Scientist: A leucine on a helix stands out among the many acidic residues at our site on a DUF6894 domain-containing protein from Bradyrhizobium.

The target sequence is MAIYYFDLRDGDEIVPDEEGVELRDLLAVQEEAARALAGLSWDSVQNFKGAQSHRMSIEVRDTHGPVMQVRFVFDITRWQ

The starting nanobody is QVQLQESGGGLVQAGGSLRLSCAASGRTFRLYNMGWFRQAPGKEREFVATVRPNGGRTVYADFVKGRFTLSRDNAKNMVYLQMNSLKPEDTAVYYCGASSSLRNVTPLESYKYWGQGTQVTVSS

Colleague: Numbering runs sequentially along each chain, without an antibody scheme. Every structure and every verdict on binding here is computed rather than measured.

Scientist: What does the binder mutation Arg52→Thr do in CDR2?

Colleague: It is predicted to be tolerated, with no real gain. Arginine only grazes target Asp43, whereas threonine hydrogen-bonds to it. The starting design remains the running best.

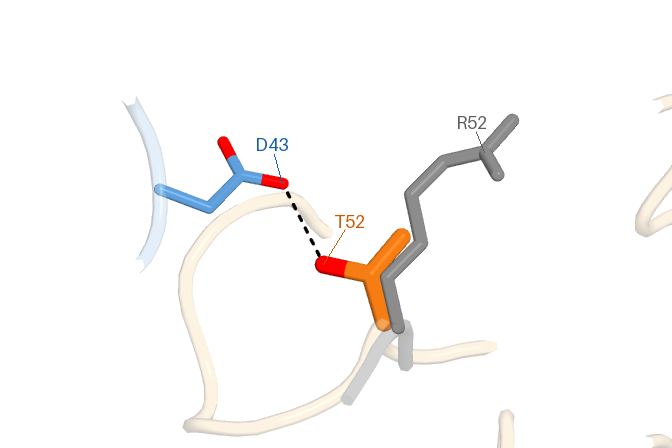
Arg52→Thr beside target Asp43, with the old side chain gray, the new one orange and the target blue. Throughout, dashed lines are the polar contacts of just the one model drawn; the text goes by what most predictions agree on, which may be fewer bonds.

Scientist: And Gly56→Gln, in the same loop?

Colleague: The modelled interaction gets weaker. Glycine lies just within reach of target Asp43 and Asn47, while glutamine merely brushes Gln46. New packing elsewhere, including binder Asn54 against target Asp43, does not compensate.

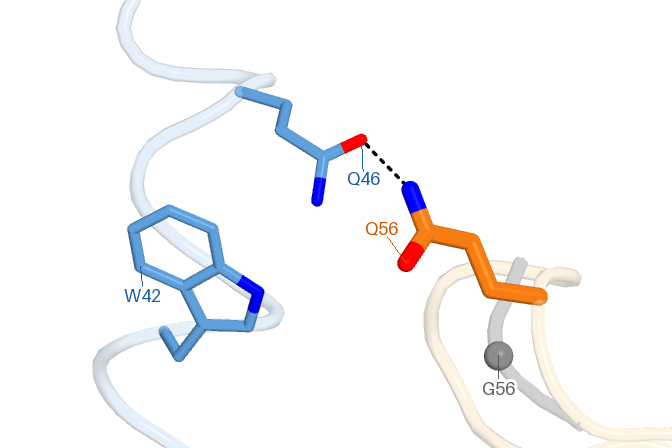
Gly56→Gln near target Trp42 and Gln46, with the old binder overlaid on the new pose.

Scientist: What about Arg103→Asn in CDR3?

Colleague: Predicted affinity hardly moves, so arginine stays. It forms salt bridges with target Asp17 and Glu19 and rests against Val21 and Glu32. Asparagine trades these for a hydrogen bond to Glu32, suggesting that those bridges are dispensable.

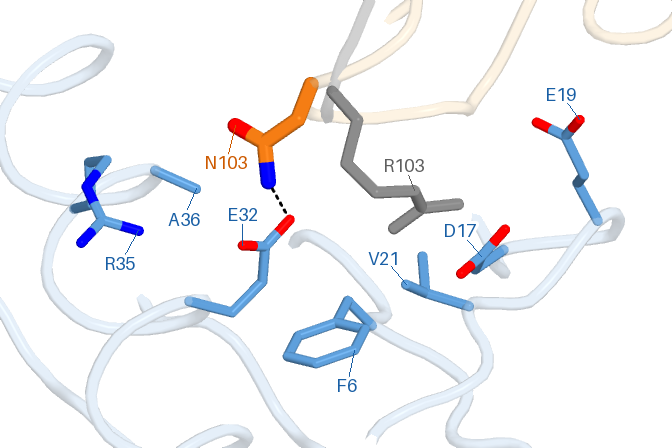
Arg103→Asn among target Asp17, Glu19, Val21 and Glu32.

Scientist: How does Gly56→His fare?

Colleague: It is computed to be unfavorable, although histidine replaces glycine's faint contacts with packing against target Asp43 and Gln46 and a hydrogen bond to Asn47. The contacts don't explain this. Since glutamine also loses, the loop may need glycine's backbone freedom.

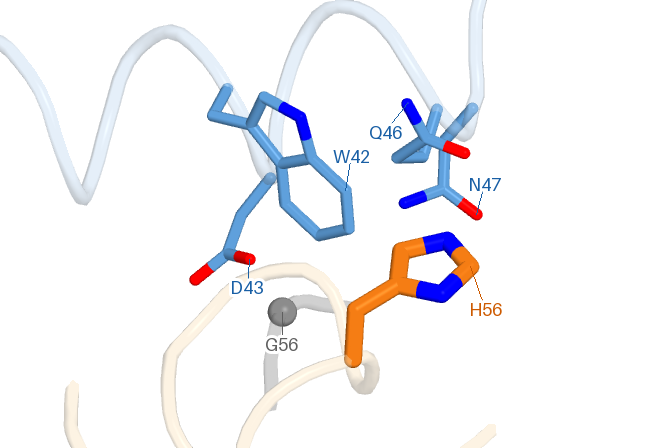
Gly56→His beside target Asp43, Gln46 and Asn47.

Scientist: What comes of Arg27→Lys in CDR1?

Colleague: Predicted binding is essentially unchanged, and arginine is retained. Both side chains are positive, and both only skim target Glu13.

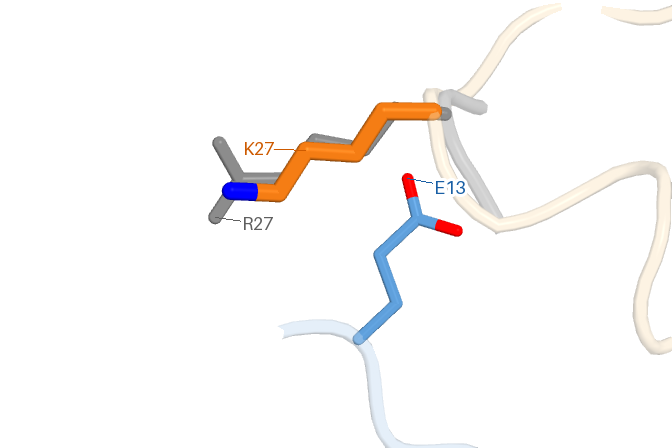
Arg27→Lys near target Glu13.

Scientist: And next door, Thr28→Phe?

Colleague: That is predicted to weaken binding. Threonine sits against Glu13 and Val15 on a target strand, but the variant cannot be placed reliably. The ring may be too bulky there.

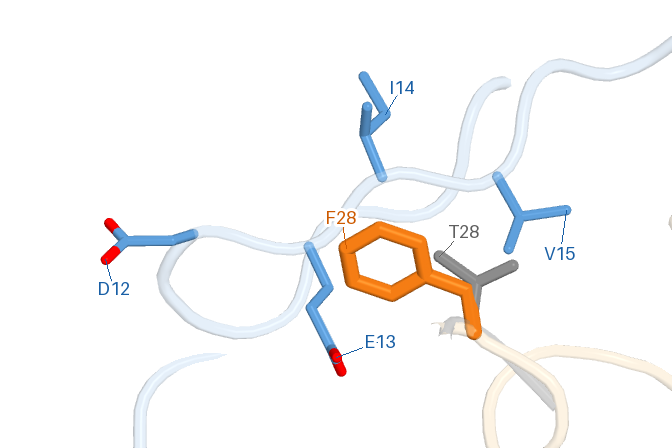
Thr28→Phe near target Glu13 and Val15, with the variant overlaid on the earlier pose.

Scientist: What happens with Ser101→Phe in CDR3?

Colleague: Predicted affinity falls. Serine hydrogen-bonds to target Glu19, which a phenylalanine side chain cannot do. That is a plausible cause, though the variant's pose is uncertain.

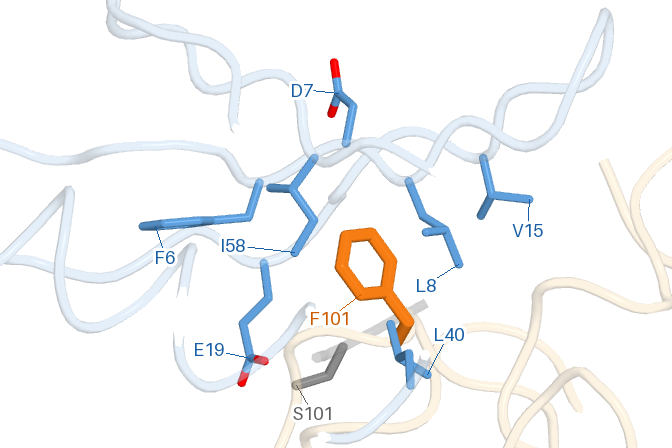
Ser101→Phe near target Phe6, Leu8 and Glu19, with the variant overlaid on the earlier pose.

Scientist: How about Asn54→Phe in CDR2?

Colleague: The modelled interaction gets much stronger, making this the running best. Asparagine offers just a backbone hydrogen bond to target Asn47. Phenylalanine keeps it and settles against target Leu40, Asp43, Ser44 and Met56. Covering the nonpolar leucine and methionine probably drives the gain, even though binder Arg30 stops packing against target Asp10.

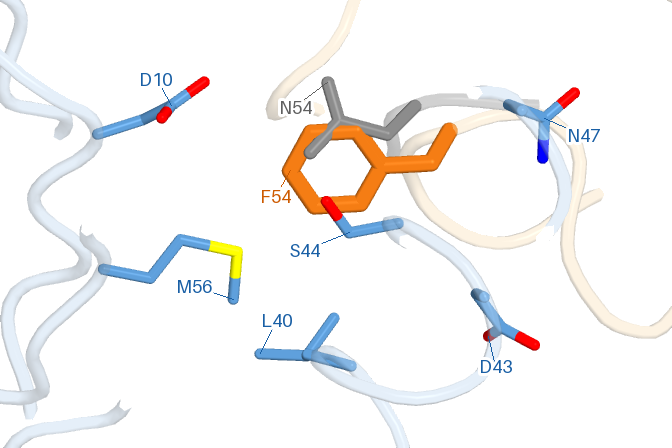
Asn54→Phe among target Leu40, Asp43, Ser44, Asn47 and Met56.

Scientist: With Phe54 in the binder, what does Thr28→Val do?

Colleague: It is computed to be about neutral, so threonine stays. Valine meets the same target Glu13 and Val15, while binder Leu31 loses its contact with Glu13. Taken with the phenylalanine round at position 28, this suggests that size matters more there than the hydroxyl.

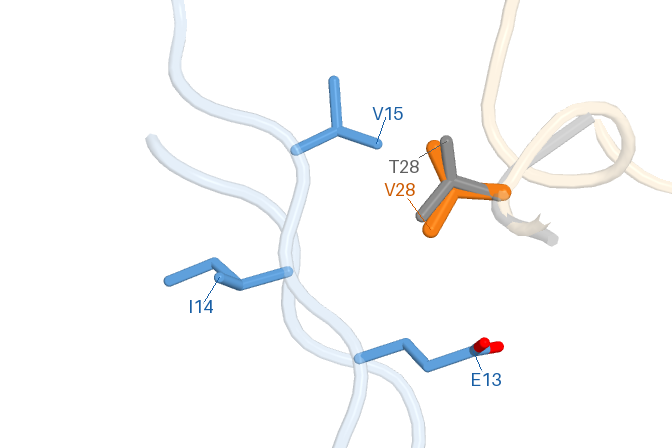
Thr28→Val beside target Glu13, Ile14 and Val15.

Scientist: And Pro53→Trp in CDR2?

Colleague: It is predicted to be severely damaging. Proline rests on target Leu40, and no dependable pose emerges with tryptophan. Its large, rigid rings may not fit beside binder Phe54.

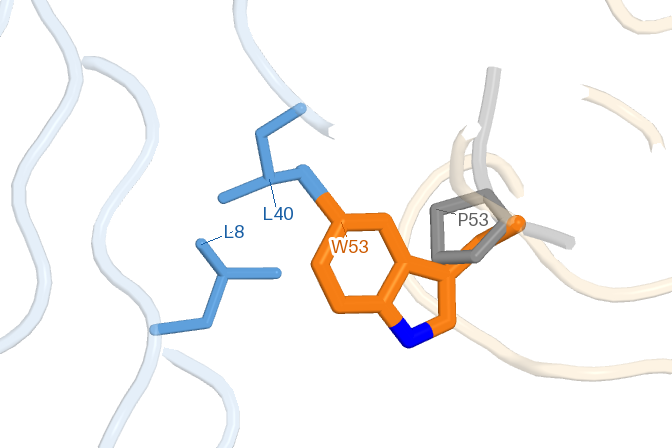
Pro53→Trp near target Leu8 and Leu40.

Scientist: What about Pro53→Lys?

Colleague: Predicted affinity rises, and lysine joins Phe54 in the running best. It keeps the contact with target Leu40 and also reaches Leu8. Binder Arg30 regains its packing against target Asp10 but loses its salt bridge to Glu13. Lysine's slender, flexible chain may fit where tryptophan cannot, and its charge may suit the acidic surroundings.

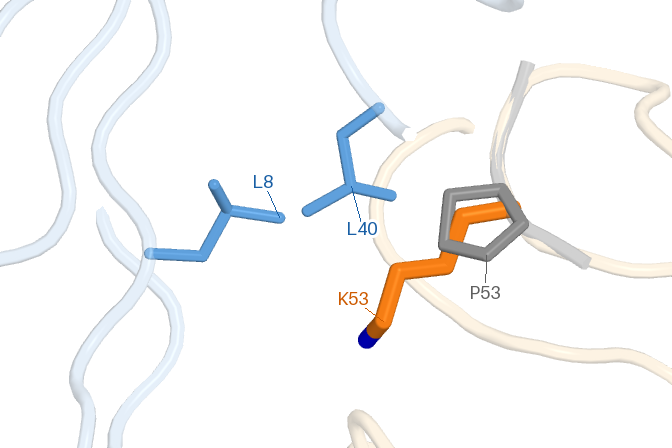
Pro53→Lys near target Leu8 and Leu40.

Scientist: How does Leu31→Ile do in CDR1?

Colleague: Predicted affinity falls sharply. Leucine nestles against target Leu8, Asp10, Glu13 and Val15, whereas the isoleucine variant has no trustworthy placement. These side chains are isomers, so branching next to the backbone may be what spoils the fit.

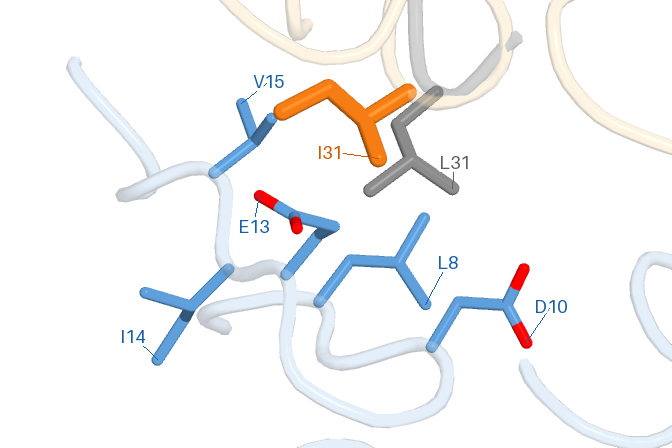
Leu31→Ile near target Leu8, Asp10, Glu13 and Val15, with the variant overlaid on the earlier pose.

Scientist: And Leu102→Arg in CDR3?

Colleague: This is computed to be unfavorable. Leucine touches target Phe6, Ala36 and Ile58. Arginine keeps Phe6 and forms a salt bridge with Glu32, but leaves the others. Binder Ser110 and Tyr113 also lose hydrogen bonds to target Glu19 and Glu18, respectively. A charge seems a poor trade on this nonpolar patch.

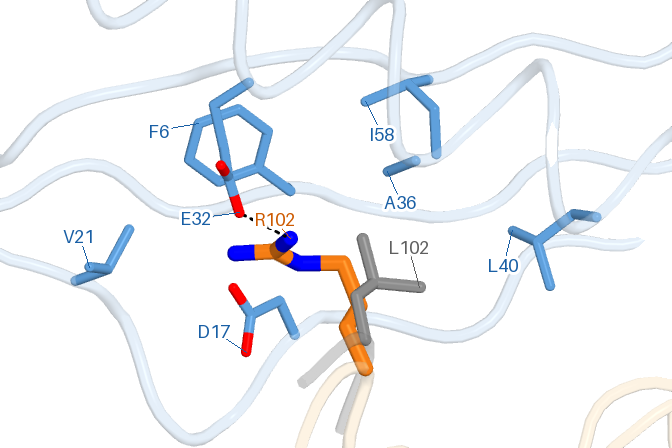
Leu102→Arg among target Phe6, Glu32, Ala36 and Ile58.

Scientist: What does Leu31→Phe give?

Colleague: A far weaker modelled interaction. The ring retains target Leu8, Asp10 and Val15 and exchanges Glu13 for Leu40. Despite some new contacts elsewhere, binder Phe54 loses its hold on target Asp43, Ser44 and Asn47. The rings may compete for space, and together with isoleucine this points to a need for leucine's particular shape.

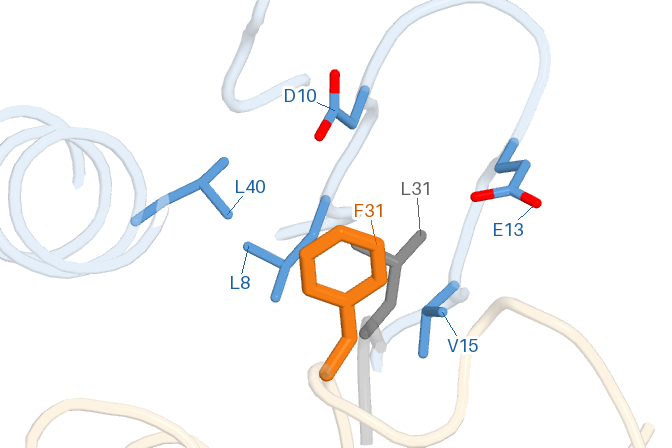
Leu31→Phe among target Leu8, Asp10, Glu13, Val15 and Leu40.

Scientist: And its CDR1 neighbor, Tyr32→Arg?

Colleague: That is predicted to weaken binding greatly. Tyrosine leans on target Val15, which arginine scarcely reaches. Binder Arg30 loses its packing and backbone hydrogen bond at target Asp10 and gains a salt bridge to Asp43, while binder Leu31 leaves target Leu8. Tyrosine may therefore help position the whole loop.

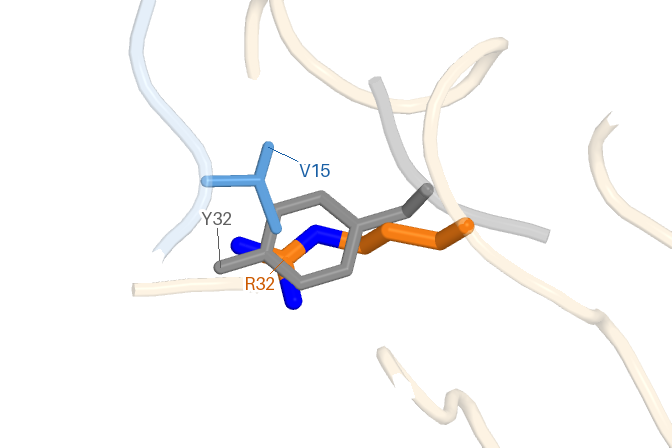
Tyr32→Arg beside target Val15.

Scientist: What happens with Leu102→Ile?

Colleague: It is predicted to be advantageous and is carried forward. Isoleucine keeps target Phe6 and Ala36 but gives up Ile58, and binder Lys53 loses target Leu8. Meanwhile, binder Arg30 recovers its salt bridge to target Glu13, and binder Ser100 gains a hydrogen bond to the backbone of target Glu18. Staying nonpolar while changing shape may let the loops seat better.

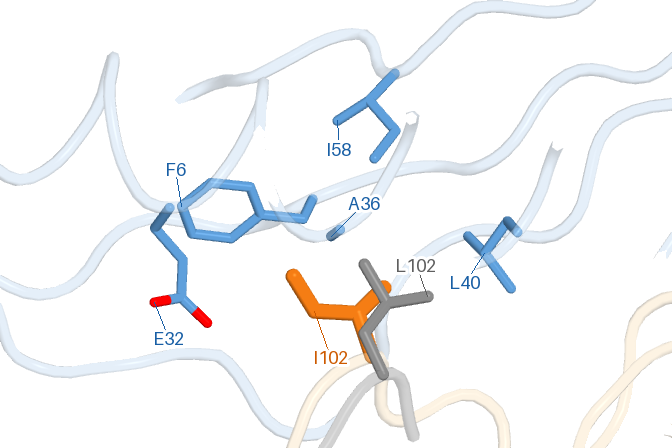
Leu102→Ile among target Phe6, Ala36 and Ile58.

Scientist: Which design comes out best overall?

Colleague: The one carrying Pro53→Lys/Asn54→Phe/Leu102→Ile. Its interface is modelled with confidence, and its predicted binding is far stronger than at the start.

Its sequence is QVQLQESGGGLVQAGGSLRLSCAASGRTFRLYNMGWFRQAPGKEREFVATVRKFGGRTVYADFVKGRFTLSRDNAKNMVYLQMNSLKPEDTAVYYCGASSSIRNVTPLESYKYWGQGTQVTVSS

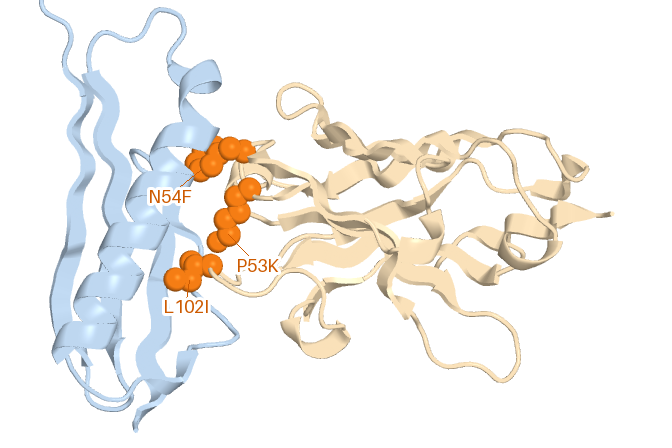
The final complex, with the target pale blue, the binder pale orange and the changed side chains as orange spheres.

Scientist: So what does this target want from a binder?

Colleague: The predictions favor well-fitted nonpolar side chains with polar contacts around them. On the binder, that means phenylalanine at 54 against target Leu40 and Met56, flexible lysine at 53, and isoleucine at 102 against target Phe6 and Ala36. Along the target strand bearing Val15, they favor keeping binder Leu31, Tyr32 and a small residue at 28. Binder Arg30, Ser100, Ser101 and Tyr113 supply polar partners for the target's acidic strands and loop, though only Ser101 among them is probed by mutation.

The predictions argue against bulky rings at binder positions 28, 31, 53 and 101, isoleucine at 31, and glutamine or histidine in place of Gly56. They also disfavor arginine at 32 or 102: even on so acidic a target, positive charge appears to be no substitute for nonpolar fit.